The starting design is a 116-residue nanobody that sits against a largely helical face of a bacterial acetyltransferase, touching it with all three CDR loops.

Target: MDWQYENGRIYSTDENGELMCEATFIRKENGEMDIDHTYVNPVLRGQGVAAQMMEVVAEYFRKEQLKTTATCSYANIWLKRHEKLYPDILSEDTSDQAVACKIDGKH

Starting design: QLQLVESGGGLVQAGGSMRLSCAASGSKTSFTSGWHRQAPGKQRELVAAIATRSTVYDDSVKGRFTISRDNTKNTVYLQMNSLKVEDTAVYYCARMGDITLEWDYWGQGTQVTVSS

Modelled complex:
Amino acid sequence: MDWQYENGRIYSTDENGELMCEATFIRKENGEMDIDHTYVNPVLRGQGVAAQMMEVVAEYFRKEQLKTTATCSYANIWLKRHEKLYPDILSEDTSDQAVACKIDGKH
Amino acid sequence: QLQLVESGGGLVQAGGSMRLSCAASGSKTSFTSGWHRQAPGKQRELVAAIATRSTVYDDSVKGRFTISRDNTKNTVYLQMNSLKVEDTAVYYCARMGDITLEWDYWGQGTQVTVSS
């Protein structure tokens, strides 16, 4: 997929300009990020695009030396499951992580 | 339907080397993959995991084991060097579900036995 990087947004479109996937993130007052939305076009369901998008976002944050939380539930779980693979991009703000772990600990 | 098949296990002397392979059929998309092992009387433990560009290793195998992936063959490898008797276990490859984010897919396991 061809990834596009804009302020607070990483996304990809098809050849017709239709949105295929998107992650958005906001800069918090402490200078760290929060991933607040993820989207995968239903036509890509079952193809592993959600996980691929999260790796693209994680690599971007690593390259930019940014730390993040996630209020988006999918991104929150993804970060927890990859905490040993991407420890460098994880915020030390544990409040969001504690809530997400409790809500989603059964997947 | 994703299926994982391990190969490459067997008997090896301590200090030796062995390479495990995990071929996947059905899915062309790469997911986070891992090698787990279970020694007799112990719980199954993660040995190594690989995402697109990141790897992680259990402390007991760092510097001796290397996880790698060949996306064109849809195959994940575990290179095991400087093998020790305590590495004796059944080794399982696994893949994380991209939606569930759990270890949903497992191979049958391959026995690795390290003799002194």

Every structure and binding change here is computed, not measured. Residues are numbered sequentially along each chain rather than by an antibody scheme.

In CDR1, binder T29 and F31 rest on target Q47 and G48, and binder T32 hydrogen-bonds to target H82. In CDR2, binder T52 hydrogen-bonds to target E55, while binder S54 and V56 lie against target L85. CDR3 sets its D98 beside target G48, its M96 and E102 against target R81, and its L101 on target Y74, I77 and W78. Each candidate is made from, and compared with, the best design so far, called the parent sequence.

For binding to the target, is the T32N candidate an upgrade or a downgrade?

Prediction: A large downgrade. Binder T32 both packs against target H82 and hydrogen-bonds to it, and with asparagine no reliable complex emerges. Asparagine can also form hydrogen bonds, so threonine's particular shape probably matters.

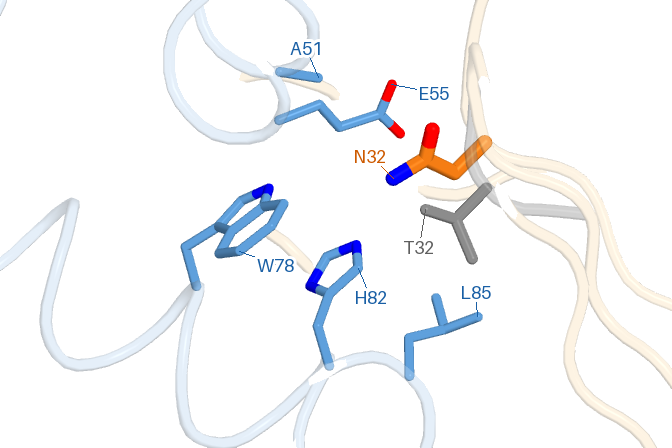
T32N near target E55, W78, H82 and L85, with the old side chain gray, the new one orange and target residues blue. Throughout, dashed lines are the polar contacts of just the one model drawn; the text follows the consensus of the predictions, so the two can differ.

Can you tell me whether A51W improves this binder's affinity?

Prediction: No, affinity drops sharply. Binder A51 only grazes target E55, L85 and Y86, and the tryptophan candidate cannot be placed with confidence. Light contact need not mean spare room, and the large ring may simply not fit.

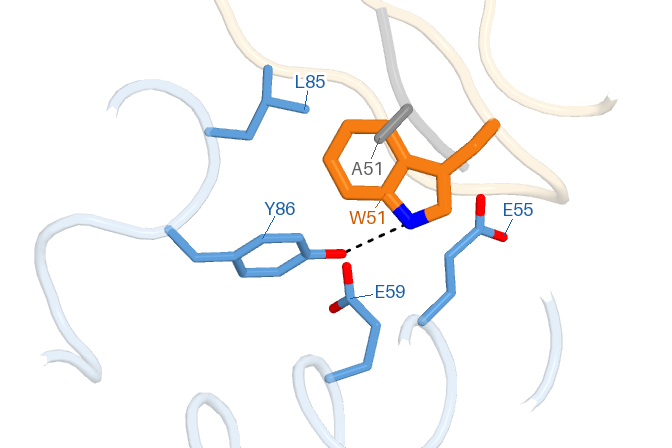
Binder A51W beside target E55, E59, L85 and Y86.

In short, what is the expected effect of S54W on binding?

Prediction: Expected to diminish binding greatly. Binder S54 hydrogen-bonds to target R62 and the L85 backbone while nestling against target L85 and Y86. Tryptophan leaves the docking uncertain, plausibly because it removes the hydroxyl and crowds this junction.

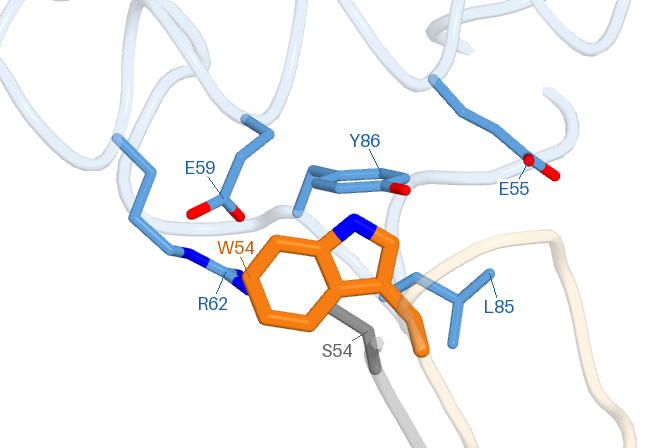
S54W with target R62, L85 and Y86.

Does T29I disrupt the binder's association with the target?

Prediction: No, association is essentially unaffected. Threonine touches target Q47, and isoleucine extends that contact to G48. The added nonpolar surface brings no clear benefit, so the parent sequence keeps T29.

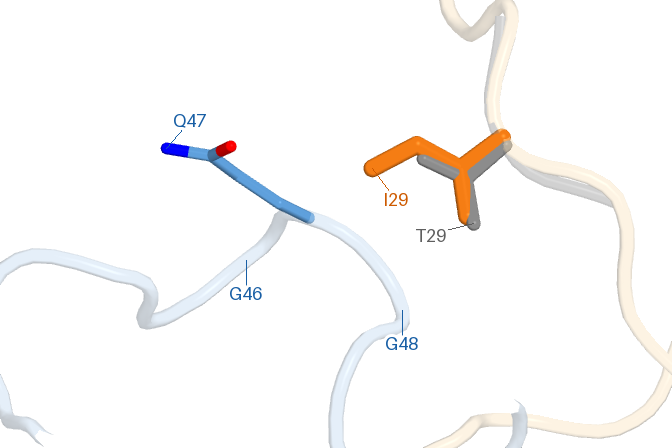
T29I alongside target G46, Q47 and G48.

Is the candidate combining S54Q and L101D an upgrade or a downgrade?

Prediction: A steep downgrade, with no dependable binding arrangement. Glutamine may be too long to reproduce serine's bonds to target R62 and L85. Aspartate brings a charge to where leucine covered the hydrophobic target residues Y74, I77 and W78. Either could be responsible.

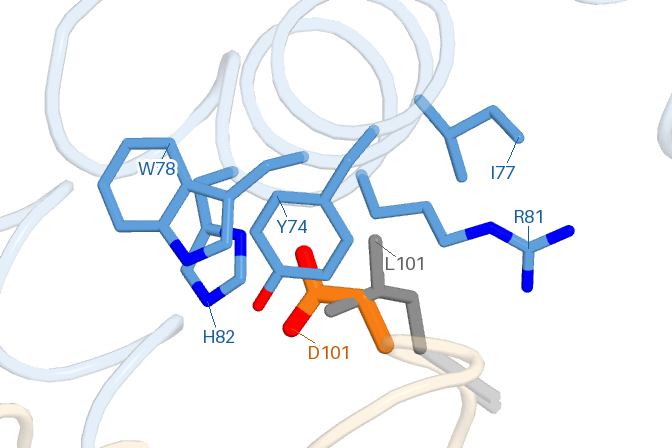
L101D with target Y74, I77, W78 and R81.

Do T32Q and D98L together improve affinity?

Prediction: No, affinity falls substantially, and the complex is poorly defined. Glutamine lengthens the side chain facing target H82. Leucine cannot replace the hydrogen bond from binder D98 to the target G48 backbone. The pairing leaves each substitution's share unknown.

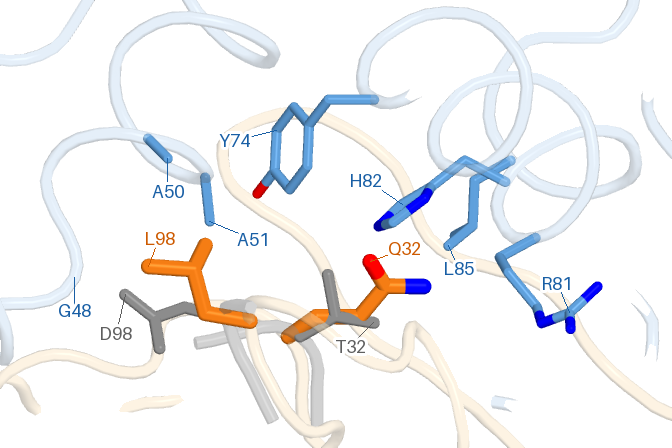
T32Q and D98L, overlaid on the parent's pose, near target G48, Y74 and H82.

What should we expect M96E with L101I to do to binding?

Prediction: Expected to weaken it severely. Binder M96 lies against target R81 and H82, and binder L101 against the neighbouring hydrophobic patch. Glutamate might seem a good partner for arginine, and isoleucine a mild exchange for leucine, yet together they yield no convincing fit. Side-chain shape may count for more than such simple matching.

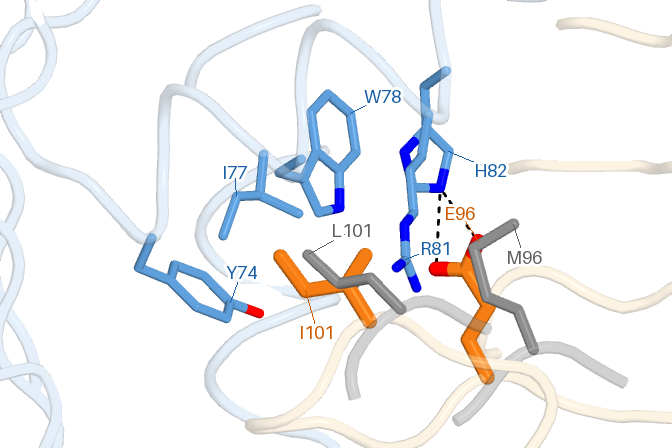
M96E and L101I beside target Y74, I77, W78, R81 and H82.

Does T52Y disrupt association with the target?

Prediction: No, association stays about the same. Binder T52's hydrogen bonds to target E55 disappear, while tyrosine lies against both target E55 and E59. Broader packing may offset the lost bonds. The substitution is not kept.

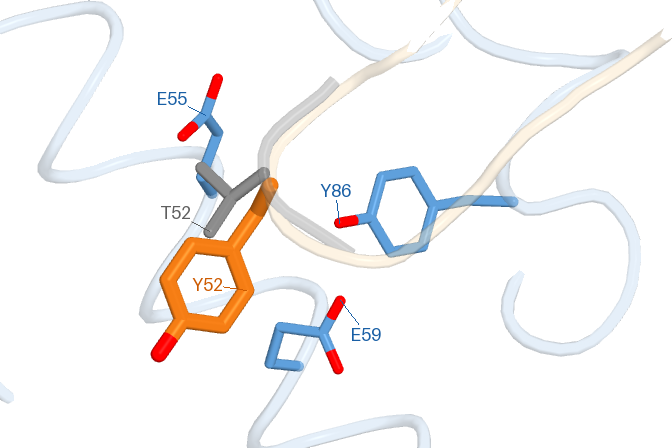
T52Y with target E55, E59 and Y86.

Would you call T29Q an upgrade or a downgrade?

Prediction: Neither; a sideways move. Glutamine gives up threonine's packing against target Q47 and only brushes G48, suggesting that the original contact contributes little.

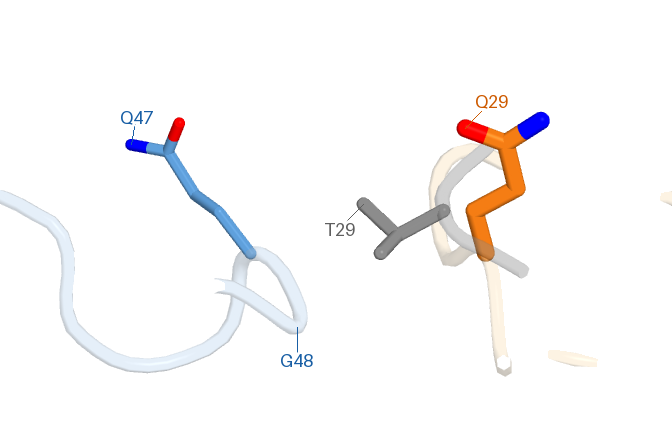
T29Q next to target Q47 and G48.

Can A51D combined with S54R improve the binder's affinity?

Prediction: No, affinity drops heavily, and no trustworthy pose remains. Aspartate at binder position 51 would sit near the acidic target E55, and arginine at 54 near the basic target R62, serine's former partner. Like-charge repulsion is plausible, as is crowding, since both side chains grow.

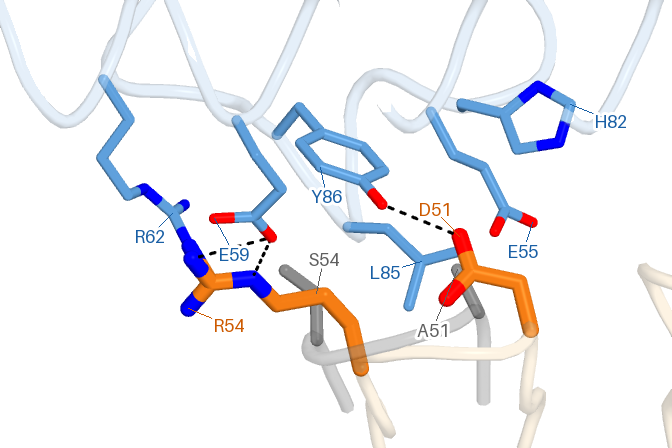
Binder A51D and S54R among target E55, E59, R62, L85 and Y86.

What is the expected effect of A51Y plus L101T?

Prediction: Expected to diminish binding markedly, leaving the binder's placement unresolved. Tyrosine adds bulk near target E55, L85 and Y86, as tryptophan did. Threonine offers target Y74, I77 and W78 less hydrophobic surface than leucine. Both may contribute.

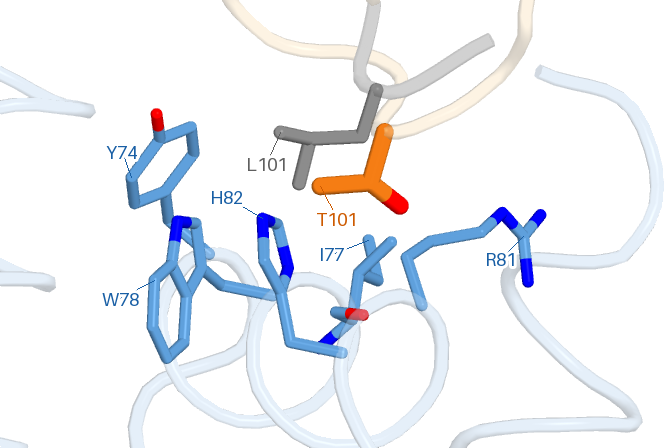
L101T, superimposed on the parent's pose, with target Y74, I77 and W78.

Does F31Y interfere with association?

Prediction: No, association is much as before. Phenylalanine rests on target G48, whereas tyrosine scarcely reaches it. That ring contact appears dispensable, and the parent sequence is unchanged.

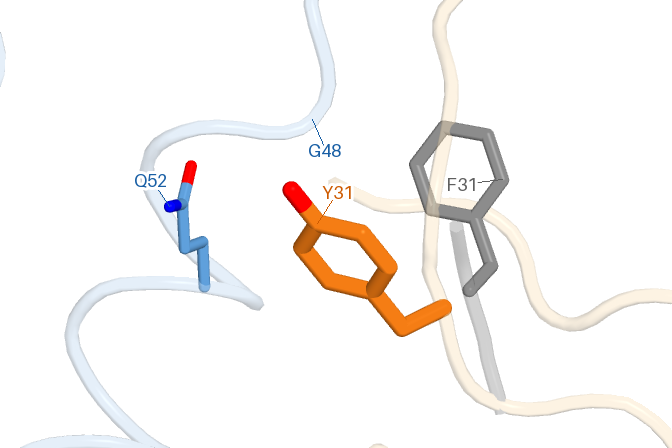
F31Y near target G48 and Q52.

For binding, is L101E a step up or a step down?

Prediction: A long step down. Leucine covers target Y74, I77 and W78, and its backbone hydrogen-bonds to target R81. With glutamate there is no credible docking. This substitution isolates the position, and the likely explanation is the cost of burying a charge against a hydrophobic patch.

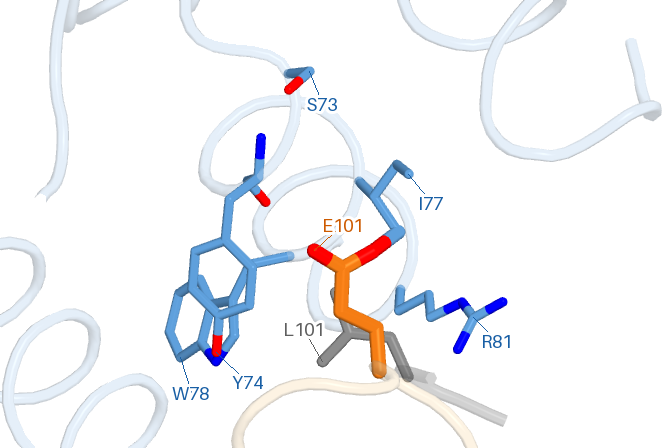
L101E beside target Y74, I77, W78 and R81.

Would you say M96S improves affinity for the target?

Prediction: No, affinity is far lower, and the bound geometry becomes uncertain. Methionine's long, flexible side chain lies along target R81 and H82. Serine is probably too short and polar to supply that packing.

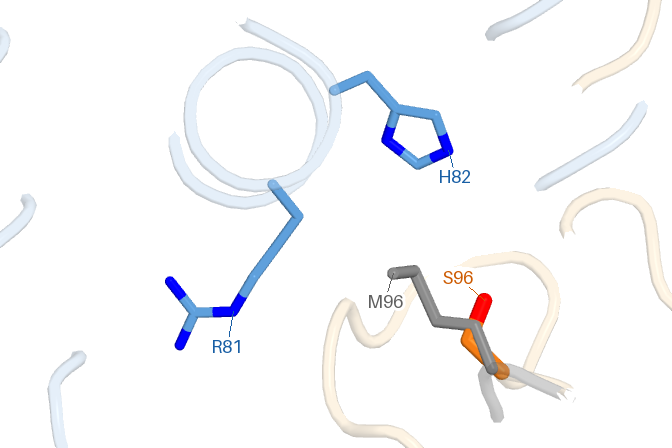
M96S, laid onto the parent's pose, with target R81 and H82.

Briefly, how should T29L affect binding?

Prediction: Expected to have no real effect. Leucine adds target G48 to the existing Q47 contact, and binder D98 gains packing against target A50 and a hydrogen bond to its backbone. More contacts do not guarantee a better candidate, and the starting design remains the parent sequence.

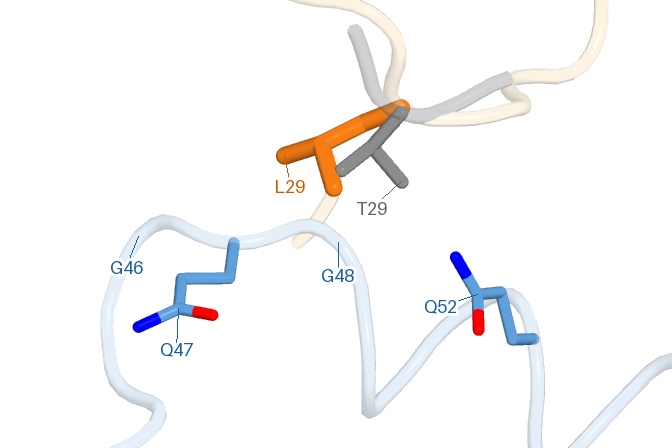
T29L alongside target G46, Q47, G48 and Q52.

Do T29F and F31S together disrupt association?

Prediction: No, association is promoted. Binder F29 lies against target Q47 and G48, where threonine met only Q47. Binder S31 gives up the old ring's contact with target G48 and just skims target A51. In effect, CDR1's aromatic ring changes position, perhaps sitting better against the exposed backbone at glycine. Neither substitution can be credited alone, and both enter the parent sequence.

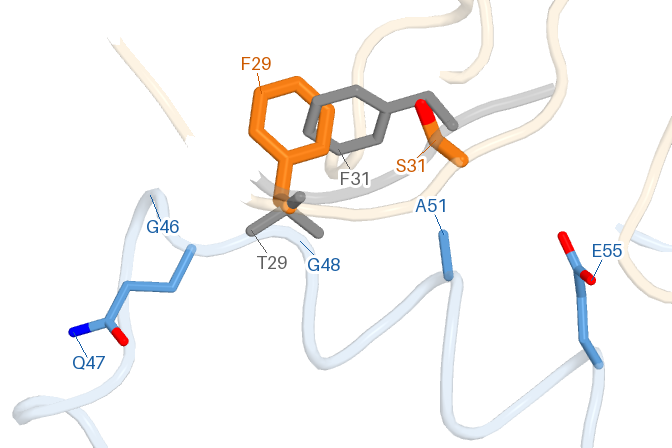
T29F and F31S near target Q47, G48 and A51.

Against this new parent sequence, is S31Y with D98I an upgrade or a downgrade?

Prediction: A major downgrade, without a well-defined complex. In the parent, binder D98 hydrogen-bonds to the backbone of target G48, A50 and A51, which isoleucine's side chain cannot do. Tyrosine at binder position 31 was tolerated earlier, so suspicion falls on D98I, although that tyrosine might crowd the newly installed F29.

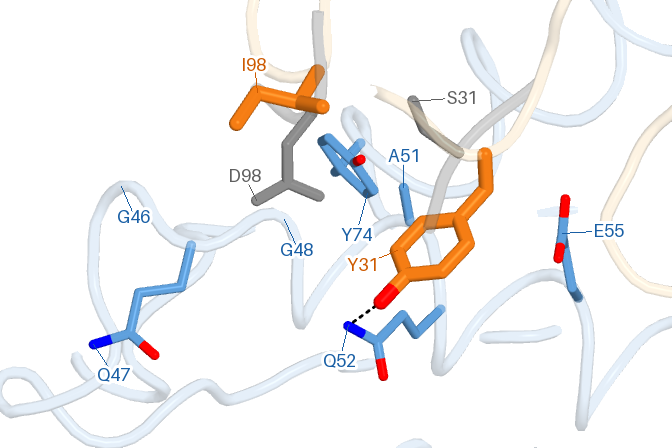
S31Y and D98I among target G48, A51, Q52 and Y74.

Could you tell me whether T52S improves affinity?

Prediction: Yes, affinity improves. Serine keeps the backbone hydrogen bond to target E55, trades threonine's other bond to E55 for one to target E59, and packs against both. Binder A51 gains a backbone hydrogen bond to target Y86, and binder framework residue R69 forms a salt bridge with target E55. Meanwhile, binder R53 leaves target E59, and binder D98 loses its bond to target A51. Removing a methyl group may let CDR2 settle more favorably. T52S is carried forward.

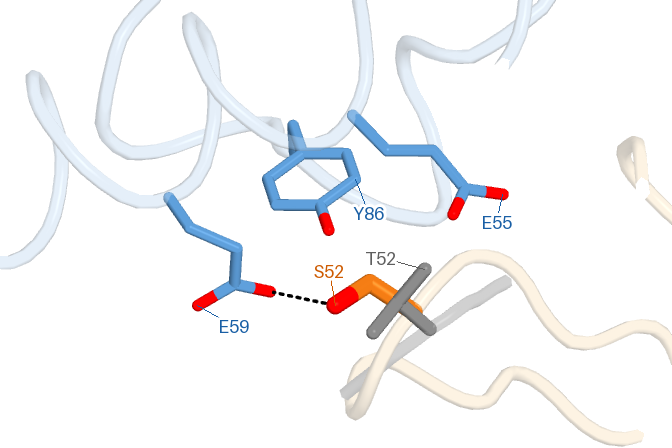
T52S with target E55, E59 and Y86.

What effect on binding do you expect from V56A with D98Q?

Prediction: Expected to make little difference. Alanine still touches target K84 and L85. Glutamine preserves aspartate's hydrogen bonds to target G48 and Y74, the latter through the binder backbone, and also reaches target A51. Binder A49 picks up target L85, while binder R69 loses its salt bridge. Gains and losses may balance, and neither substitution is kept.

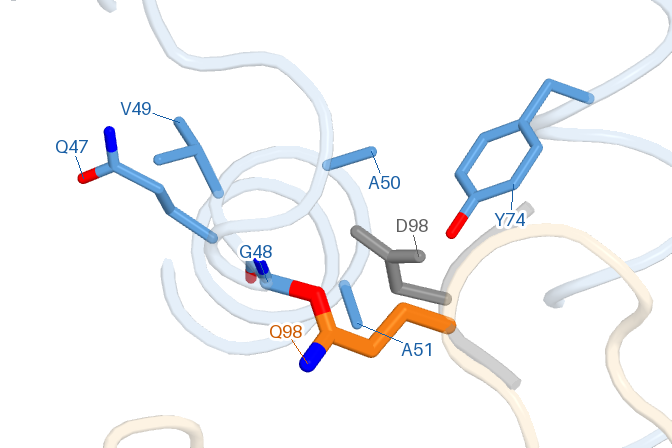
D98Q beside target G48, A50, A51 and Y74.

The best design overall carries T29F, F31S and T52S. It is predicted to bind far better than the starting design, with moderate confidence in its modelled interface.

Final design: QLQLVESGGGLVQAGGSMRLSCAASGSKFSSTSGWHRQAPGKQRELVAAIASRSTVYDDSVKGRFTISRDNTKNTVYLQMNSLKVEDTAVYYCARMGDITLEWDYWGQGTQVTVSS

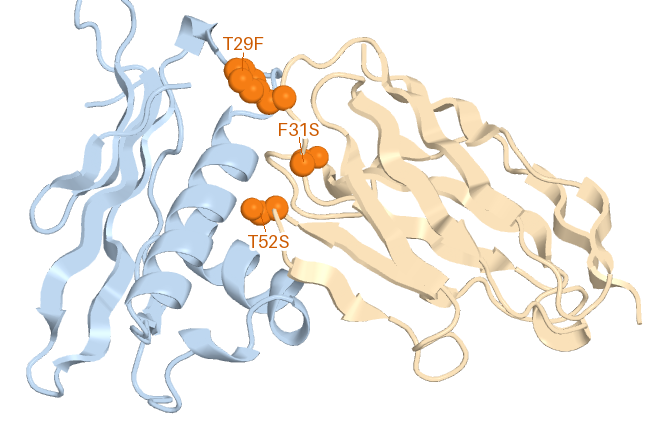
The whole final complex, with the target pale blue, the binder pale orange and the side chains from T29F, F31S and T52S as orange spheres.

What, then, does this target want from a binder? The predictions favor hydrophobic packing from CDR3, with L101 on target Y74, I77 and W78 and binder M96 along target R81 and H82. Nearby, they favor threonine at binder position 32, bonded to target H82. Binder E102 forms a salt bridge with target R81, though its importance is untested.

In CDR2, they favor small side chains: alanine at 51, serine at 52 facing target E55 and E59, and serine at 54 linking target R62 to the target L85 backbone. Binder position 98 appears to need a polar group that can bond to the target backbone at G48, either aspartate or, alongside V56A, glutamine.

Binder positions 29 and 31 are more forgiving, but the favored pairing is F29 with S31. In the final model, F29 contacts target M1, Q47, G48, V49 and Q52 and shares a backbone hydrogen bond with Q47.

The predictions argue against bulk at binder positions 51 and 54, amides at 32, and polar or charged replacements at 96 and 101. Hydrophobic residues at 98 also look unfavorable, though that evidence comes only from paired substitutions.